Student: The target is odorant-binding protein 5 from Osmia. What is its binding site like?

Tutor: It is mostly helical, with a hydrophobic patch bordered by charged and polar side chains.

Student: The target's sequence is MAVAINAEPDDVYLDLMKDQLIHCAKKNGLTEKTPKEIFYNELERGEEKASCLVECTMKLRSFIKDSKINLDNVQEFLKIVHADEPDLLKQKQKTAVDCFDKVKDIDGCKMAFSYVKCFMEN

The starting design, an 85-residue minibinder, is MSENEERFERLARRAKEVMRAAKTGSESYRMIKIGFRLIILDLRQHRSDLANDDSPEAERIKRRIRALLRRLRAAQRRFLARKRR

Predicted starting complex, target first:
């Protein structure tokens, strides 16, 4: 169940943020792999470069402000992506809040990576 | 170029890409539909962030945002109308 959810919703989010991922990949020296390959491989390993790739991408999407998760902007994004899927929207919005609480005492790139990992795994 | 102009130019490029995808069908229906909604939201946020800035630069950017939003909403309406046939 959790694996199937992560596989399909993750693909739509990556497609929507591909330009940000490409930009941030170049800044972090990850020019030889697709953003999708980098994101999934690094998500499981928690590598420092991948963590900062995630932070860079989230900053360009305005999901991070003042070194903290901007939960309101995450929720607005979810409302748009899942507008036609009200039960899934409700589930994802709850996950976004739960994951926010888990990472509020972490900083920087580690915070961004941990948040996305939490969100994608639940 | 100022930070406000850079932000507008990034949004304008995304807007052009969404409108092109809607014309050519280079993206799925769902992705184009979401794309219109996101760029409209982001442009509205940029305008709102400039609401209390009366400088000539900010006023020019706000006018450009309004013009781009009109184009986007017209393109969005045409896209949605084609899919209902």
């Amino acid at each position: 169940m959790a694996v199937a959810i992560n596989a399909e919703p993750d693909d739509v989010y990556l497609d929507l943020m591909k330009d940000q991922l490409i930009h941030c990949a170049k800044k972090n020296g990850l020019t030889e792999k697709t953003p999708k390959e980098i994101f999934y491989n690094e998500l499981e390993r928690g590598e420092e470069k991948a963590s900062c790739l995630v932070e860079c991408t989230m900053k360009l999407r305005s999901f991070i402000k003042d070194s903290k998760i901007n939960l309101d902007n995450v929720q607005e994004f979810l409302k748009i992506v899942h507008a036609d899927e009200p039960d899934l929207l409700k589930q994802k919005q709850k996950t976004a809040v739960d994951c926010f609480d888990k990472v509020k005492d972490i900083d920087g790139c580690k915070m961004a990576f941990s948040y996305v990992k939490c969100f994608m795994e639940n | 170029m100022s930070e406000n102009e850079e932000r507008f130019e990034r949004l304008a490029r995304r807007a052009k890409e969404v409108m092109r995808a809607a014309k050519t069908g280079s993206e799925s229906y769902r992705m184009i539909k979401i794309g219109f909604r996101l760029i409209i939201l982001d442009l509205r946020q940029h305008r709102s962030d400039l609401a209390n800035d009366d400088s000539p630069e900010a006023e020019r950017i706000k006018r450009r945002i309004r013009a781009l939003l009109r184009r986007l909403r017209a393109a969005q309406r045409r896209f949605l109308a084609r899919k209902r046939r």

Tutor: All the structures and binding effects here come from computation, not measurement.

Student: The first variant combines E17W and I34P. Binder Glu17, in helix 1, lies near the target's like-charged Asp19, and Ile34, in helix 2, rests against target Leu16 and Val81. Does binding get worse or better?

Tutor: Far worse, most likely. Trp17 meets target Lys18 and Pro34 meets Leu16 and Ile80, but the binder shifts. Its Arg30 loses a hydrogen bond to the target's Val81 backbone, and its Leu41 leaves Ile80. Proline may distort the helix, though the two swaps can't be separated.

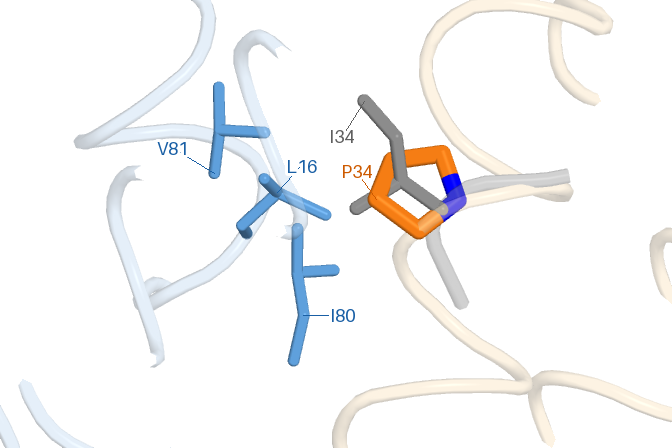
I34P beside target Leu16, Ile80 and Val81, with the old side chain gray, the new one orange and target residues blue. In every panel, a dashed line is a polar contact in that particular model; the text follows the consensus of the predictions, so the two can differ.

Student: In helix 2, Tyr29 has no lasting target contact, and Lys33 forms a salt bridge with target Asp84. Do Y29F and K33R together disrupt association?

Tutor: No, they are predicted to promote it, making this the best design so far, and both carry forward. Phe29 makes no lasting contact either, and Arg33 keeps the bridge, so the contacts don't explain the gain or say which swap matters.

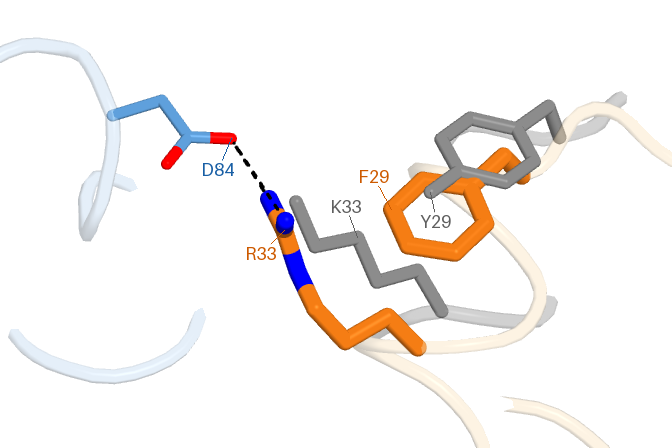
Y29F and K33R, with target Asp84.

Student: Met31, in helix 2, touches target Ile5 and Leu16. Is M31K tolerated without loss of affinity?

Tutor: Yes, predicted affinity is about unchanged, so Met31 stays. Lys31 trades those contacts for a salt bridge to target Asp15, but sits near the positive Lys18. The gains and losses may cancel.

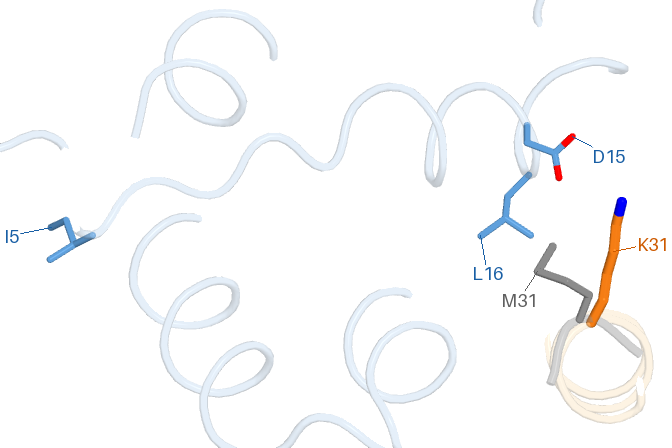
M31K with target Ile5, Asp15 and Leu16.

Student: Leu38, in helix 2, nestles against target Leu16, Phe77 and Ile80. Is binding worse or better with L38Q?

Tutor: Much worse, most likely. No reliable bound arrangement emerges. A polar amide is probably a poor partner for those three hydrophobic side chains.

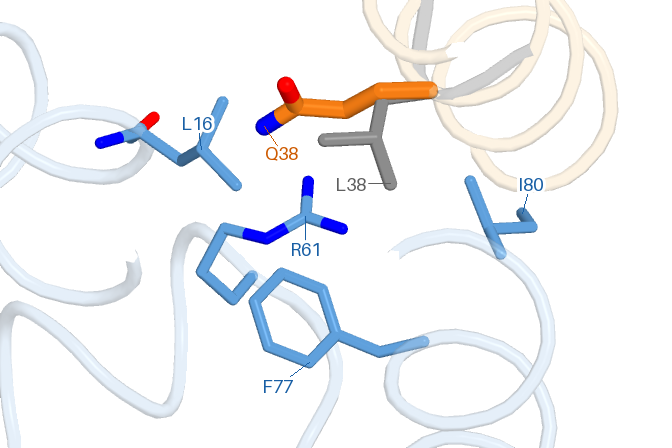
L38Q laid onto the earlier design's pose, with target Leu16, Phe77 and Ile80.

Student: Arg14, in helix 1, lies near another positive charge, target Arg61. Does R14Y disrupt association?

Tutor: No, predicted association is essentially unaffected, and Arg14 stays. Tyr14 only grazes target Asp19. Removing the like charge brings no clear benefit, so any repulsion seems mild.

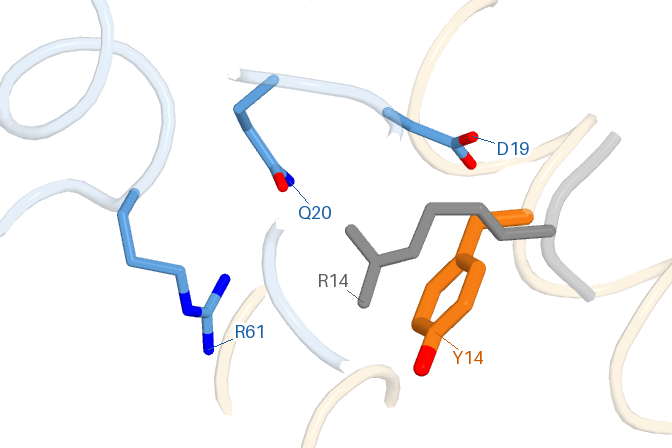
R14Y with target Asp19, Gln20 and Arg61.

Student: Back to Leu38 and its target partners Leu16, Phe77 and Ile80. Is L38M tolerated?

Tutor: No, predicted affinity falls sharply. Met38 reaches Phe77 and Ile80 but misses Leu16. Being hydrophobic is apparently not enough: leucine's branched shape seems to fit where the unbranched methionine and glutamine don't.

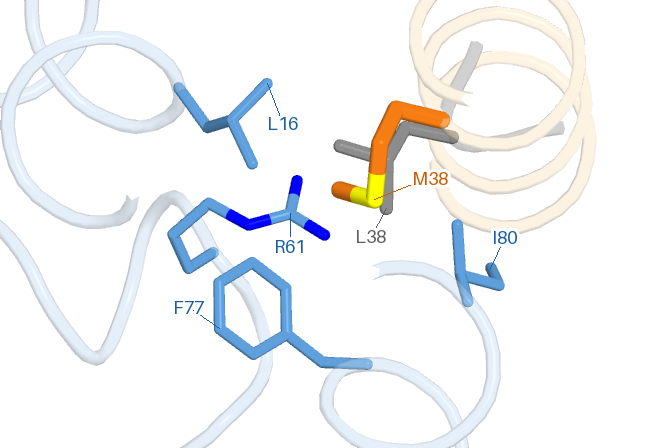
L38M with target Leu16, Phe77 and Ile80.

Student: Does R14H, again replacing the arginine near target Arg61, make binding worse or better?

Tutor: Most likely neither, so it isn't kept. His14 finds no lasting partner, which also suggests that this position contributes little.

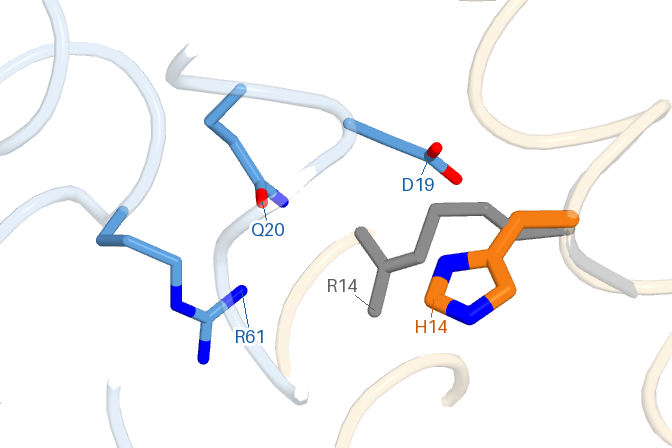
R14H with target Asp19, Gln20 and Arg61.

Student: Ile34 lies against target Leu16 and Val81. Does I34F disrupt association?

Tutor: Yes, association is predicted to weaken. Phe34 keeps both contacts and adds Ile80, but binder Arg30 loses its hydrogen bond to the Val81 backbone and its salt bridge to target Glu85. The larger ring may push that part of the helix out of place.

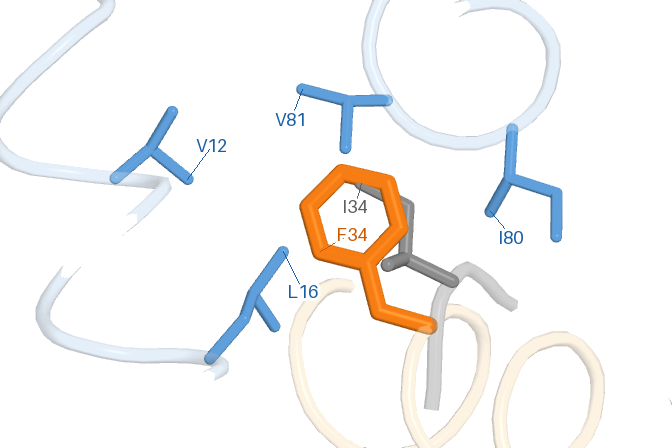
I34F with target Val12, Leu16, Ile80 and Val81.

Student: Next, R14Y comes with I34E, replacing the arginine near target Arg61 and the isoleucine against Leu16 and Val81. Is the pair tolerated?

Tutor: No, much of the predicted affinity is lost. Tyr14 just brushes target Leu16 and Asp19, while Glu34 touches only Ile80. Since R14Y alone is neutral, I34E is the likely cause, putting a charge against a hydrophobic surface.

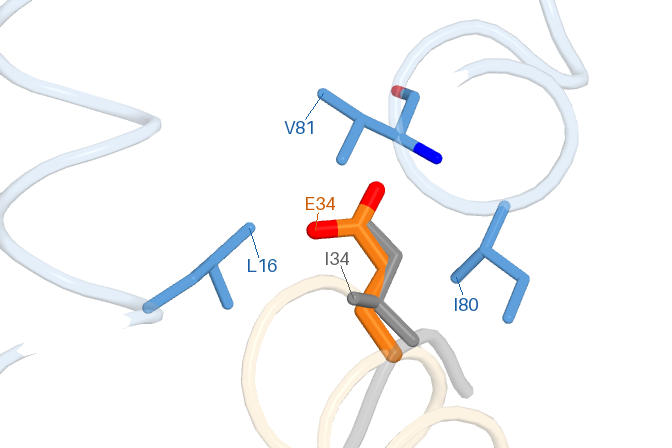
I34E with target Leu16, Ile80 and Val81.

Student: Binder Arg33 pairs with target Asp84. Is binding worse or better with R33S?

Tutor: Most likely neither, and Arg33 stays. Ser33 has no lasting contact, so the salt bridge appears dispensable, perhaps because water competes for charges at the rim of an interface.

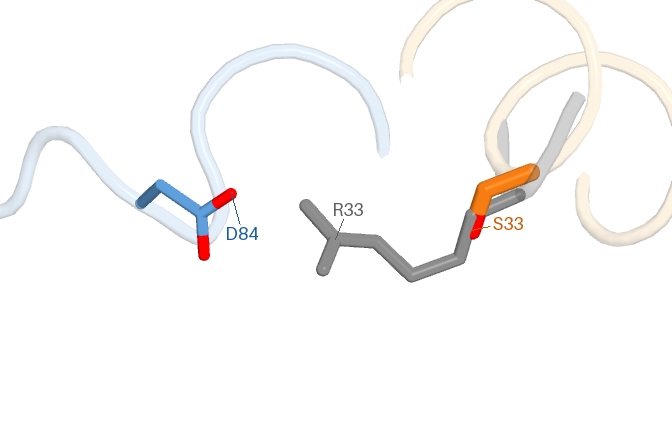
R33S with target Asp84.

Student: Asp42, in helix 2, forms a salt bridge with target Arg61. Does D42R disrupt association?

Tutor: Yes, severely, according to the prediction, which can't place the binder with confidence. A long positive side chain replaces a short negative one, so repulsion from Arg61 and crowding are both plausible.

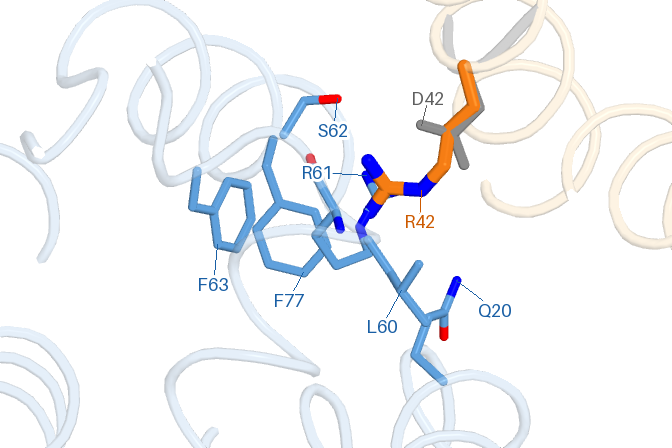
D42R laid onto the earlier design's pose, with target Leu60, Arg61, Ser62 and Phe77.

Student: Glu17 sits near the target's negative Asp19. Is E17L tolerated?

Tutor: Yes, with predicted affinity about the same, so Glu17 remains. Leu17 makes no lasting contact. As at position 14, the nearby like charge seems to cost little.

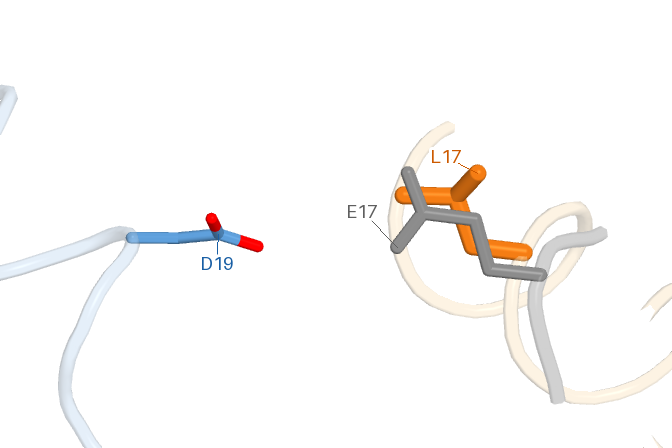
E17L with target Asp19.

Student: Leu41, in helix 2, touches target Ile80. Does L41I make binding worse or better?

Tutor: Worse, most likely. Ile41 still touches Ile80, but binder Gln45, one turn along, loses its hydrogen bond to target Asn73. Branching next to the backbone may alter how this stretch of helix sits.

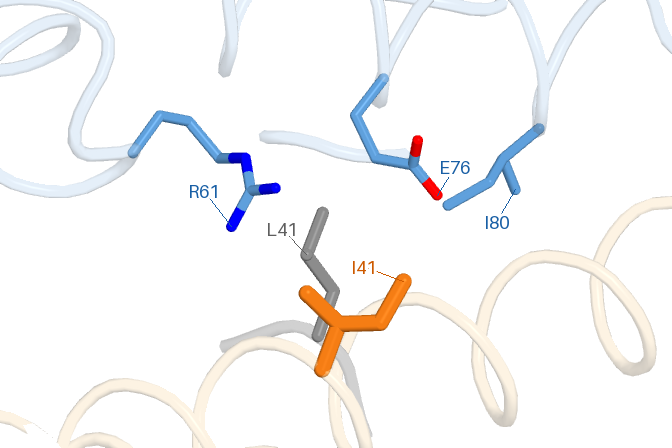
L41I with target Arg61, Glu76 and Ile80.

Student: What about Gln45 itself, with its hydrogen bond to target Asn73? Does Q45N disrupt association?

Tutor: No, predicted association improves, and Q45N joins the best design so far. Asn45 gives up that hydrogen bond and settles against Ser62, in a target loop. The shorter amide may fit the space more comfortably.

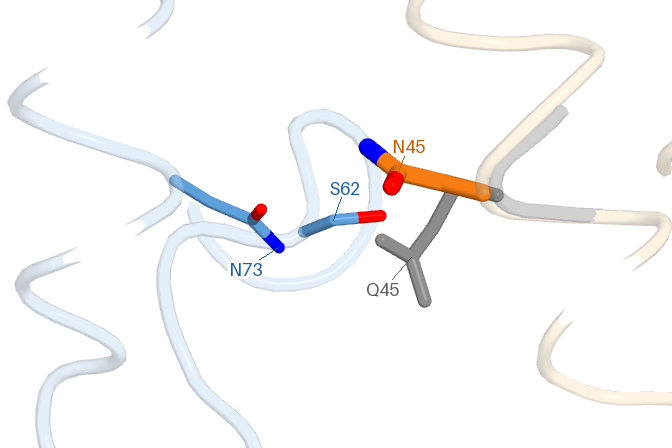
Q45N with target Ser62 and Asn73.

Student: The binder's Lys16, in helix 1, has no lasting target contact. Is K16E tolerated?

Tutor: Yes, predicted affinity hardly changes, and the swap is left out. Glu16 has no partner either, which probably explains why reversing the charge matters little. Binder Leu41 loses touch with target Glu76, at no evident cost.

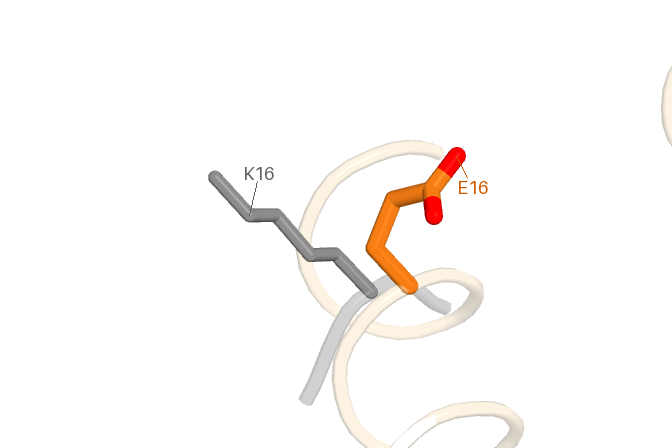
K16E, with no target residue close enough to be drawn.

Student: In the best design so far, Leu41 touches target Glu76 and Ile80. Is binding worse or better with L41F?

Tutor: Better, most likely, and L41F carries forward. Phe41 keeps both contacts and extends to target Arg61 and Asn73. Binder Asp42 now nestles against Arg61, and Asn45 gains a hydrogen bond to Asn73. The ring seems to fill space that leucine and isoleucine leave open, helping its neighbors settle.

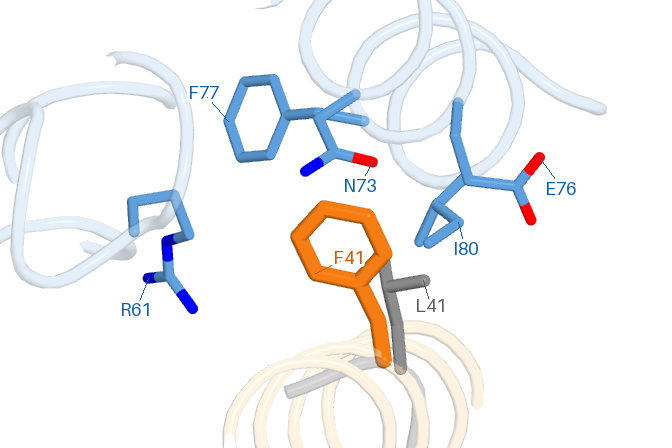
L41F with target Arg61, Asn73, Glu76 and Ile80.

Student: Arg33 pairs with target Asp84, and Phe41 spans Arg61, Asn73, Glu76 and Ile80. Do R33Q and F41E together disrupt association?

Tutor: Yes, the predicted loss is large. Gln33 has no lasting partner, and Glu41 only skims Glu76. Binder Asp42 fits less closely against Arg61, and Asn45 loses both Ser62 and Asn73. Given that serine is tolerated at 33, I suspect losing the ring at 41, though neither swap appears alone.

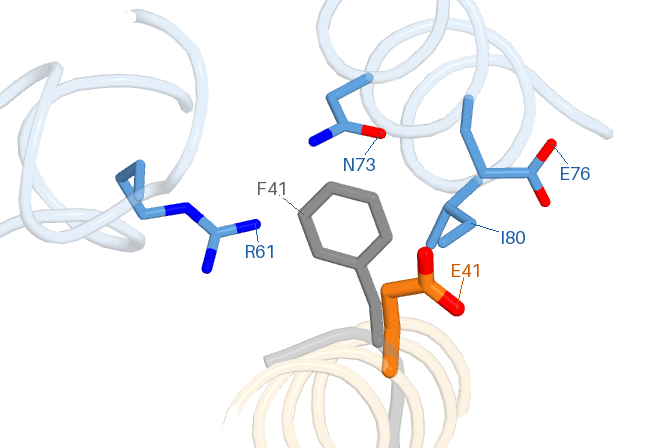
F41E with target Arg61, Asn73, Glu76 and Ile80.

Student: Asp42 both touches and forms a salt bridge with target Arg61, while Asn45 touches Ser62 and hydrogen-bonds to Asn73. Are D42Y and N45T tolerated together?

Tutor: No, predicted affinity drops steeply. Tyr42 lies against Arg61 without a salt bridge, and Thr45 scarcely reaches Ser62 and Asn73. Binder Met31 gains target Val12, but in helix 1 Arg10 leaves His23 and Arg14 moves away from Arg61. Losing the two polar links probably matters, though their shares are unknown.

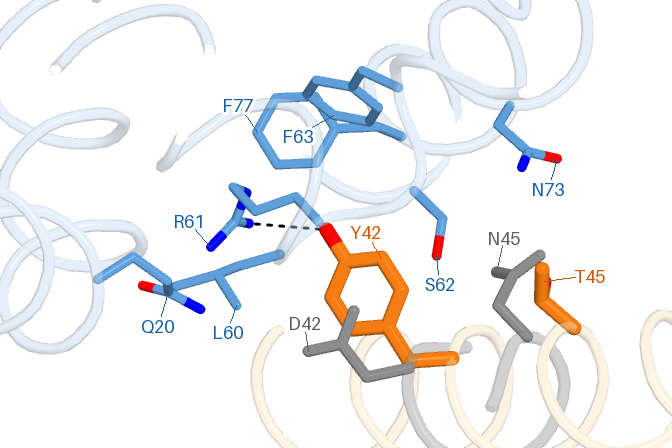
D42Y and N45T with target Arg61, Ser62 and Asn73.

Student: Glu59, in helix 3, has no lasting target contact. Does E59K make binding worse or better?

Tutor: Most likely neither, so Glu59 stays. Lys59 also lacks a partner, consistent with a position outside the interface. A salt bridge appears between binder Glu3 and target Lys27, without clear benefit.

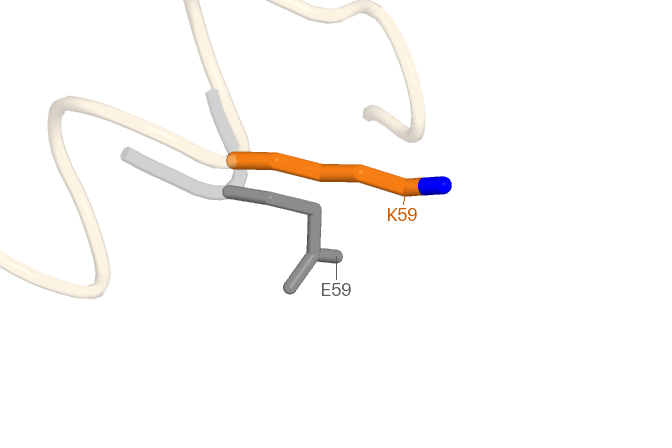
E59K, with no target residue near enough to be drawn.

Student: Which design is best overall?

Tutor: The one carrying Y29F, K33R, L41F and Q45N. It is predicted to bind far better than the start, with a confidently modelled interface.

Its sequence is MSENEERFERLARRAKEVMRAAKTGSESFRMIRIGFRLIIFDLRNHRSDLANDDSPEAERIKRRIRALLRRLRAAQRRFLARKRR

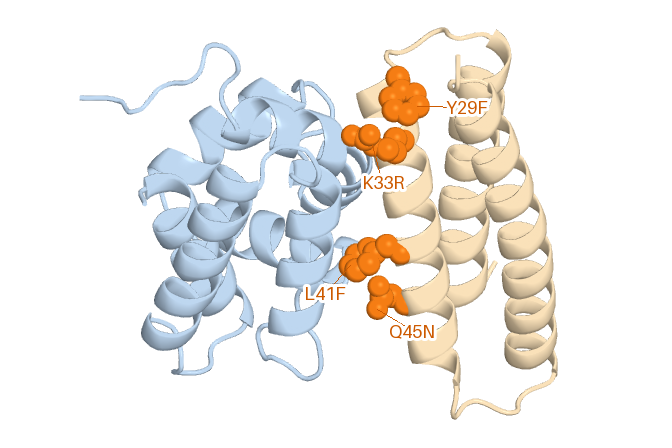
The final complex, with the target pale blue, the binder pale orange and side chains that differ from the start as orange spheres.

Student: So what does this target want from a binder?

Tutor: The predictions favor one helix face, here on helix 2, with hydrophobic side chains shaped to the site. Isoleucine at 34 suits target Leu16 and Val81, and leucine at 38 suits Leu16, Phe77 and Ile80. Phenylalanine at 41 spreads across Arg61, Asn73, Glu76 and Ile80.

Around that core, they favor aspartate at 42 facing target Arg61, and asparagine at 45 beside Ser62 and Asn73. Binder Arg30's links to Val81 and Glu85 look worth preserving, though that residue is never swapped. Binder positions 14, 16, 17, 31, 33 and 59 appear forgiving.

They disfavor extra bulk or a negative charge at 34, glutamine or even methionine at 38, isoleucine at 41 and arginine at 42. Proline at 34 and glutamate at 41 also look risky, though each appears only alongside another swap.